Side-chain swaps in a minibinder against dTDP-4-dehydrorhamnose reductase

The target is dTDP-4-dehydrorhamnose reductase from Gammaproteobacteria. Its binding site spans helices, strands and loops, mixing hydrophobic side chains with charged ones.

Target sequence: MTKSPSKPASFEDESDHRFPMARVLVVGGETSLAAAFFEAESSGGQQRIALPSSVNLADDREIFESIRMRRPDFVVNCMVESGVDRAELDPTECRQINHDLPVSLAIACREFDATLVQLSTDYIFDGQKDIAYFEDDAPNPLNLYGQTRLEAERDIESLLDRRVILRVSHLFAPGPNSFVASLLDRARIESELPMIQDERGCPTSVFDVGRVISAVIDQLHAGAGAYGVYHVGCQGDASWLELGECIIAQARQFEDLAVEEILGISGQSIQGRAERPRRLVLSTRKLLYTFGIKPRPWRQELADTVERHYATEGTSYAAV

Starting binder, 63 residues: SDVFTEEEEKVLEKIKKMSDPIEKNKEFFKIYKSGDQSLIRKLLRNKSLSSTTRLQMFYVFFV

Backbone model:
Amino acid sequence: MTKSPSKPASFEDESDHRFPMARVLVVGGETSLAAAFFEAESSGGQQRIALPSSVNLADDREIFESIRMRRPDFVVNCMVESGVDRAELDPTECRQINHDLPVSLAIACREFDATLVQLSTDYIFDGQKDIAYFEDDAPNPLNLYGQTRLEAERDIESLLDRRVILRVSHLFAPGPNSFVASLLDRARIESELPMIQDERGCPTSVFDVGRVISAVIDQLHAGAGAYGVYHVGCQGDASWLELGECIIAQARQFEDLAVEEILGISGQSIQGRAERPRRLVLSTRKLLYTFGIKPRPWRQELADTVERHYATEGTSYAAV
Amino acid sequence: SDVFTEEEEKVLEKIKKMSDPIEKNKEFFKIYKSGDQSLIRKLLRNKSLSSTTRLQMFYVFFV
Repeated sequence: MTKSPSKPASFEDESDHRFPMARVLVVGGETSLAAAFFEAESSGGQQRIALPSSVNLADDREIFESIRMRRPDFVVNCMVESGVDRAELDPTECRQINHDLPVSLAIACREFDATLVQLSTDYIFDGQKDIAYFEDDAPNPLNLYGQTRLEAERDIESLLDRRVILRVSHLFAPGPNSFVASLLDRARIESELPMIQDERGCPTSVFDVGRVISAVIDQLHAGAGAYGVYHVGCQGDASWLELGECIIAQARQFEDLAVEEILGISGQSIQGRAERPRRLVLSTRKLLYTFGIKPRPWRQELADTVERHYATEGTSYAAV
Repeated sequence: SDVFTEEEEKVLEKIKKMSDPIEKNKEFFKIYKSGDQSLIRKLLRNKSLSSTTRLQMFYVFFV
């Protein structure tokens, strides 16, 4: 019955405020990205609420009514956690979440004069480019996850002018249901821990993305007309192996681990996986020049994430 | 050491007998869909499963 404090579900009456705040409705309020966004600072002030988990995200009418009733200035879609192999295993759910939901949000935002902040993916690219991808590079997704996200981008663009699409790479977060927690579960029992070494990207903390979303909203609310597509990522790039090495090194400050060696393997050696690009490096130059937002080094962000993970391991905070 | 319920033991024993990686991924997806986070984490730290099996689960669950 009694739960951890949840995010608010309705906006305060603005008649009592001297200074108008951006009214921000968060979809996917139980995700780690949403939790990070709720913590993010705002220079202009934002009133953030979460769409209640009781709202059926597969039902266009419930989405439409929820936005109509709340009249947000901004809708932030935090339904972005990677499920590349899961998408292949359930194409219908993949399409519903990755395409139909974003499109329904765009239609509602158009009707009720709200701005959509949509999270997308680096998997819209095929990984054949030897240098960083720019936002206007031609997409060529290799898997259903990337395909459905690309289709959502295109449909949002055709439906709604006031949108910002943020393409992110692998998000990492603290918490009991995280990549970090599950890797540590393996590290506690495996003396030799295999990790994929030939798939590279720009791993990005949920806190960094939350900061970016907050800063973008502040500037758009202040009148910047900077709608469009932006890459959001870390400074640098990493393989899964390098992520694993960093997590384990940081975790040893807090516990002993059984792992003695991390073994680099090819992603091709794991049968039954969806096709994945080998190298997805995103240029974040547009985000910097448009909003003044600098990328943060992934190693420091991951170290901070591991530290936060151990600080929160014994409590039941927001669900993933 | 983790405690598995009778039903969880059945799931563990089923996974241990599987050899087809596609059918294994379907089983892992079924577990994912159940929302049973305690079971997911117990399986990932279970020594009776091979390292390859734990790696496959890891990617289905979290990647």

All structures here are computed, so read every effect on binding as a prediction rather than a measurement. Each variant is made from the best design so far, the incumbent.

1. N46E puts an acid in a binder loop, where Asn46 only grazes target Ile189. Predicted binding is preserved, and the starting design remains the incumbent. Glutamate also just brushes Ile189, probably too lightly for its charge to matter.

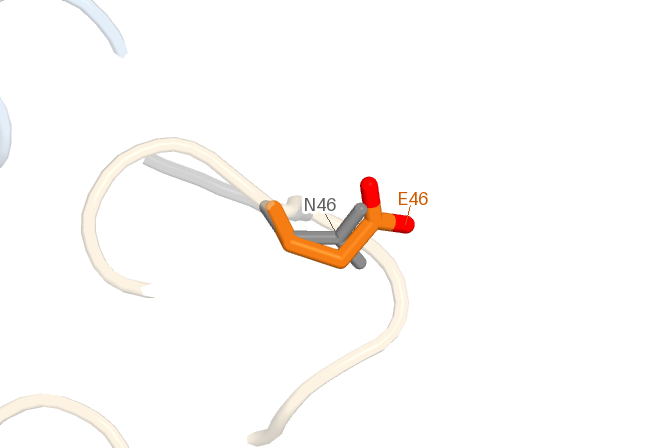
N46E, with the old side chain gray and the new one orange; target residues, blue in close-ups, are too distant to appear here. Each close-up shows one of several predicted models, with close polar atoms joined by dashes; the text goes by what most predictions agree on, which may be fewer bonds.

2. S51Y replaces a small residue in binder helix 4 that hydrogen-bonds to target Glu190. Were the binder to take it on, the expected result would be a large loss of binding. The variant cannot be placed reliably on the target, so contacts offer no explanation, though the ring may simply be too bulky here.

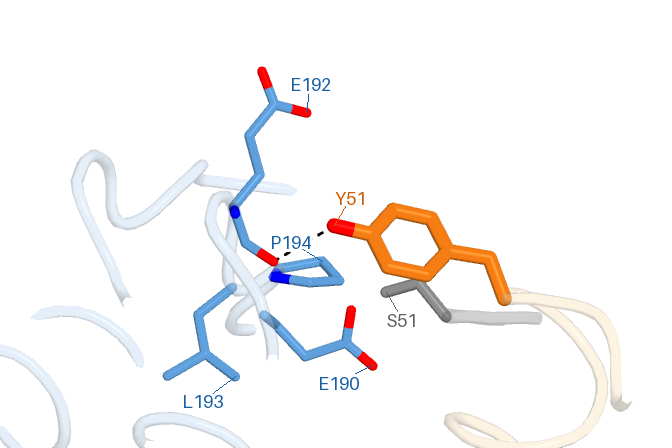
S51Y with target Glu190, Glu192, Leu193 and Pro194.

3. V63T alters the binder's last residue, which rests against target Phe179 and Trp240 and makes a backbone hydrogen bond to target Ser82. With this swap, the binder likely ranks above the incumbent, and Thr63 is carried forward. Threonine keeps both aromatic contacts but drops the Ser82 bond. Among other shifts, binder Lys47 gains a hydrogen bond to the backbone of target Ile189, while binder Ser51 loses its bond to target Glu190. A valine-like shape bearing a hydroxyl may suit these partly polar surroundings, but no single contact explains the gain.

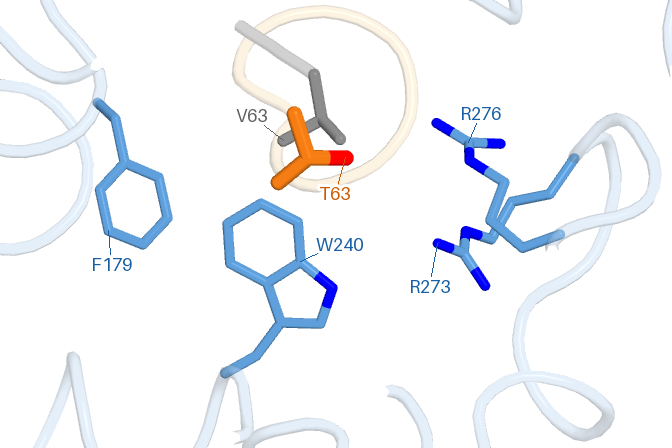
V63T with target Phe179, Trp240, Arg273 and Arg276.

4. R54Q shortens and neutralizes a residue in binder helix 4 that lies against target Ile189 and forms a salt bridge with target Glu190. The variant is predicted to be much the weaker binder and is dropped. Glutamine hardly reaches Glu190 and leaves Ile189, while binder Leu44 loses contact with target Ser182 and Arg186. The likely problem is giving up both charge pairing and packing with nothing to replace them at this position.

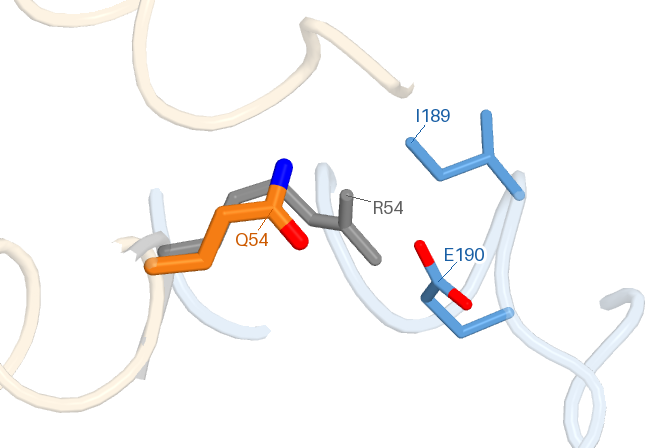
R54Q with target Ile189 and Glu190.

5. E7D trims an acid in binder helix 1 that has no lasting contact with the target. Modeled binding is preserved, and the incumbent stays. Aspartate makes no lasting contact either, as expected for a conservative swap outside the interface.

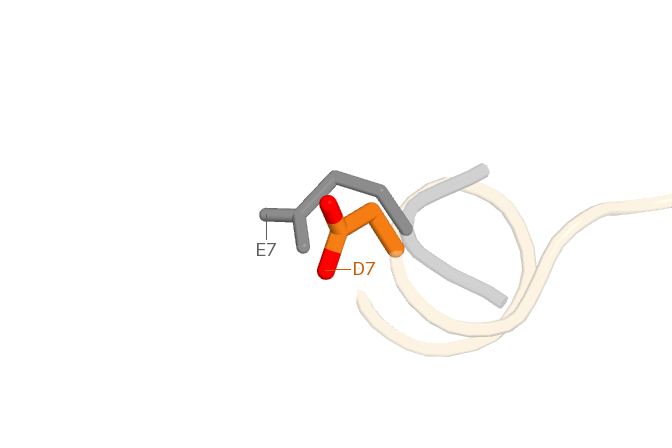
E7D, with no target residue near enough to show.

6. V60T adds polarity in binder helix 4, where Val60 leans on target Asp85. Were the binder to adopt it, predicted binding would be about the same, so valine stays. Threonine leans on Asp85 too, presumably because the two side chains have nearly the same size and reach.

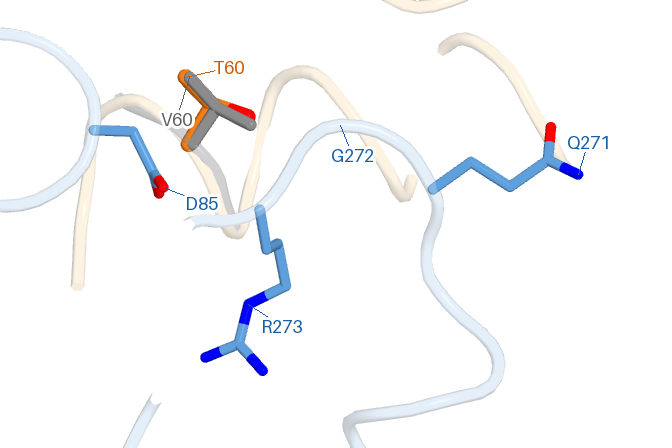
V60T with target Asp85, Gln271, Gly272 and Arg273.

7. T52E places a charge on binder helix 4, where Thr52 has no consistent target partner. The variant likely ranks alongside the incumbent and is not kept. Glutamate skims target Gln271, and binder Arg54 slips off target Ile189. Position 52 seems too peripheral for the acid to contribute much.

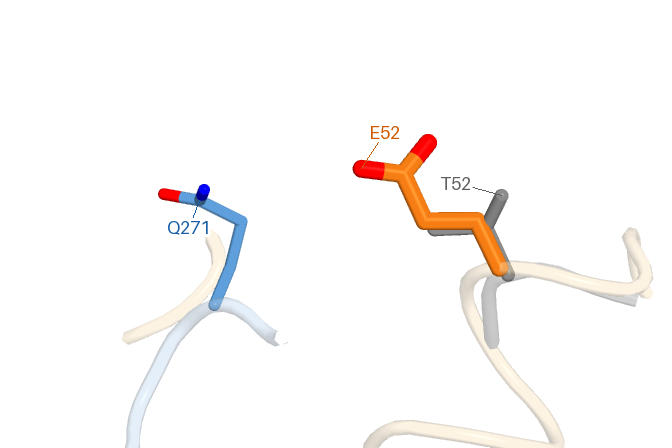
T52E with target Gln271.

8. F62N exchanges a ring in binder helix 4, resting on target Ser182, for a small amide. The variant is computed to be neither stronger nor weaker, and Phe62 stays. Asparagine hydrogen-bonds to Ser182 and to the backbone of target Phe179, and also packs against that residue. These polar contacts plausibly make up for the missing ring.

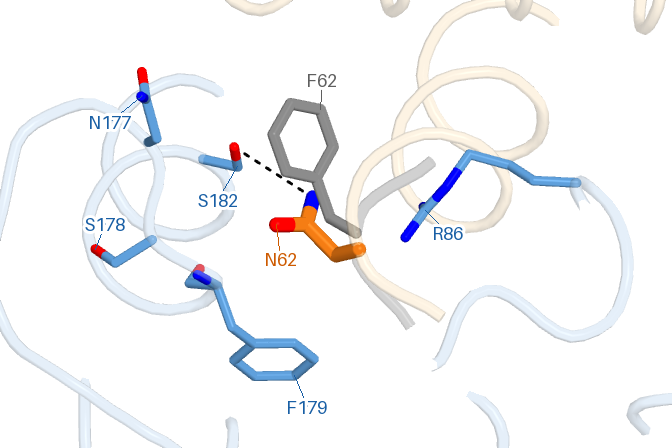
F62N with target Asn177, Ser178, Phe179 and Ser182.

9. V60F puts an aromatic ring in place of binder Val60, whose only partner is target Asp85. Predicted binding is enhanced, and the incumbent becomes V60F/V63T. Phenylalanine spreads across target Asp85, Arg86 and Leu89, and its backbone hydrogen-bonds to Arg86. Nearby, binder Leu55 picks up target Ile265 and binder Gln56 picks up target Ile270, although a few contacts elsewhere lapse. Since the valine-sized threonine changed little, the benefit probably comes from greater reach and buried surface.

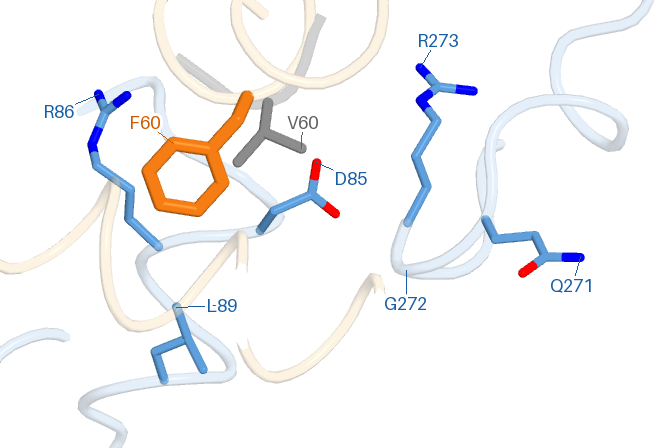
V60F with target Asp85, Arg86, Leu89 and Gln271 to Arg273.

10. R54F substitutes a ring for binder Arg54, which packs against target Ile189 and Glu190 and pairs with the latter's charge. Were the binder to take it on, no real change in binding would be expected, and arginine is retained. Phenylalanine settles against target Arg186 and Leu193, while binder Leu44 and Asn46 gain backbone hydrogen bonds to Arg186. Set beside R54Q, this suggests that the salt bridge is dispensable when a large side chain supplies other contacts.

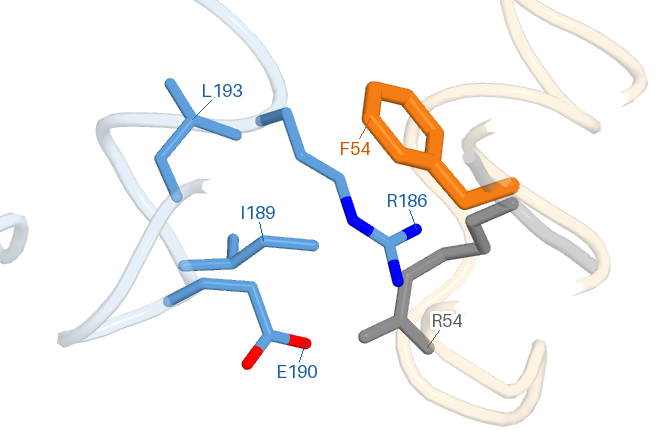
R54F with target Arg186, Ile189, Glu190 and Leu193.

11. Q37F changes a residue in binder helix 3 that touches target Asn177. With it, the binder likely ranks level with the incumbent, which stays. The ring meets the same lone partner, so its extra hydrophobic surface apparently finds little to cover.

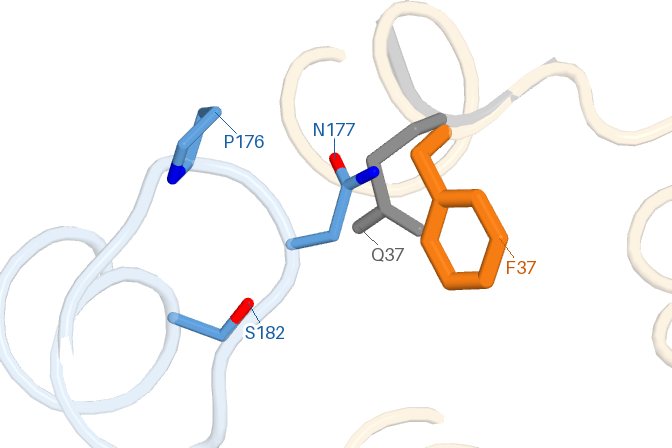
Q37F with target Pro176, Asn177 and Ser182.

12. Q37Y replaces the same binder glutamine, beside target Asn177, with a hydroxyl-bearing ring. The variant is predicted to bind about as well as the incumbent and is not adopted. Tyrosine also touches only Asn177, and its hydroxyl finds no target partner. This position seems indifferent to the choice of amide or ring.

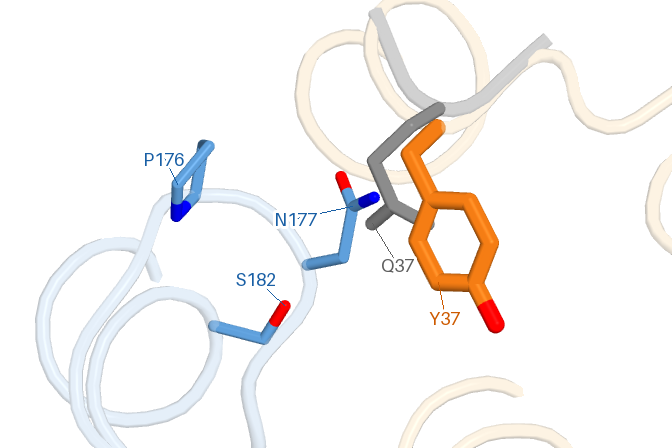
Q37Y with target Pro176, Asn177 and Ser182.

13. L55W enlarges a residue in binder helix 4 that nestles against target Pro194, Ile265 and Ile270. Modeled binding is diminished, so leucine stays. Tryptophan keeps Pro194 but abandons both isoleucines for target Leu183, Arg186, Leu193 and Met195. Binder Phe58 loses its contact with target Arg186, and binder Arg54 now sits near that like charge. The indole probably fits poorly in leucine's spot and unsettles its neighbors by lodging elsewhere.

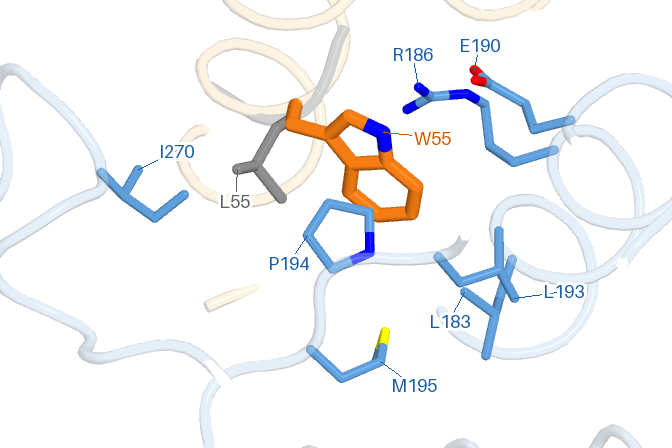
L55W with target Leu183, Arg186, Leu193, Pro194, Met195 and Ile270.

14. F62W enlarges binder Phe62, which now lies along target Ser178, Phe179 and Ser182. Were the binder to carry it, computed binding would hardly change, and the incumbent stands. Tryptophan covers the same residues, suggesting room for a larger ring but little reward for one.

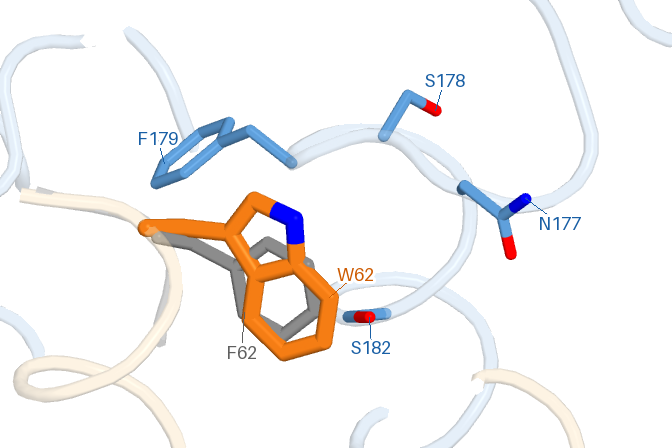
F62W with target Asn177, Ser178, Phe179 and Ser182.

15. L55Y puts a single ring where binder Leu55 meets target Pro194, Ile265 and Ile270. The variant likely ranks alongside the incumbent, and leucine is kept. Tyrosine holds all of these partners, unlike tryptophan, which supports the idea that staying on this hydrophobic patch is what matters.

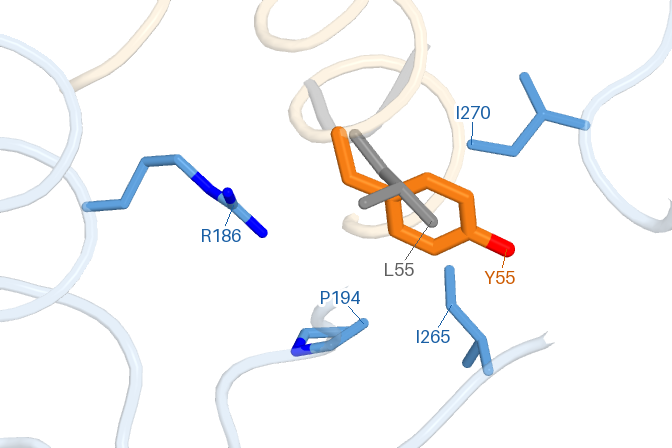
L55Y with target Arg186, Pro194, Ile265 and Ile270.

16. F29R brings a positive charge to binder helix 2, where Phe29 lies over target Arg86, Leu89 and Asp90. The variant is predicted to be neither stronger nor weaker, so the incumbent is unchanged. Arginine packs against Leu89 and hydrogen-bonds to its backbone, without forming a salt bridge to Asp90. The new bond may offset the lost packing.

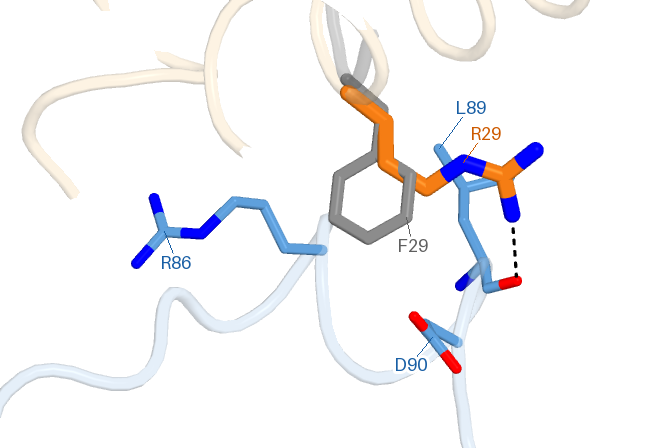
F29R with target Arg86, Leu89 and Asp90.

The best design overall is V60F/V63T, predicted to bind far better than the start. Its interface is modeled with confidence, and there binder Thr63 touches target Trp240 and hydrogen-bonds to target Arg276, a possible reason to prefer threonine.

Final sequence: SDVFTEEEEKVLEKIKKMSDPIEKNKEFFKIYKSGDQSLIRKLLRNKSLSSTTRLQMFYFFFT

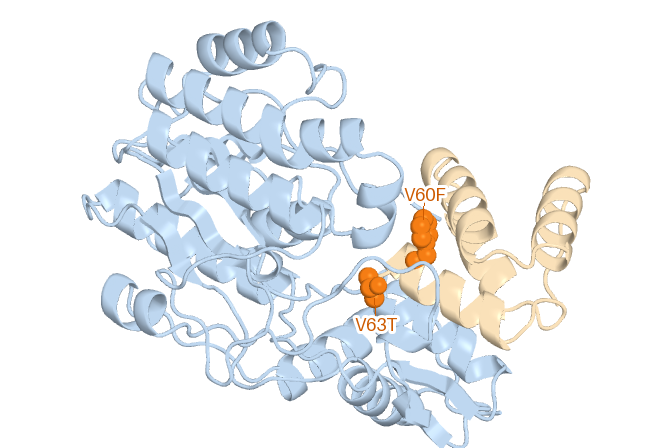
The final complex, with the target pale blue, the binder pale orange, and binder Phe60 and Thr63 as orange spheres.

The predictions favor an interface carried mainly by binder helix 4 and the chain's end. They prefer phenylalanine at 60, reaching target Arg86 and Leu89, and threonine at 63, beside target Trp240. Binder position 55 suits leucine or tyrosine on the hydrophobic patch, and 54 suits a large side chain that stays engaged, through either arginine's salt bridge or phenylalanine's packing. Binder Phe58 and Tyr59 add aromatic packing, and binder Lys33, Arg41 and Arg45 pair with target acids, though no swap tests them.

Binder positions 7, 29, 37, 46, 52 and 62 accept the swaps tried without predicted gain. The models advise against tyrosine at 51, glutamine at 54 and tryptophan at 55.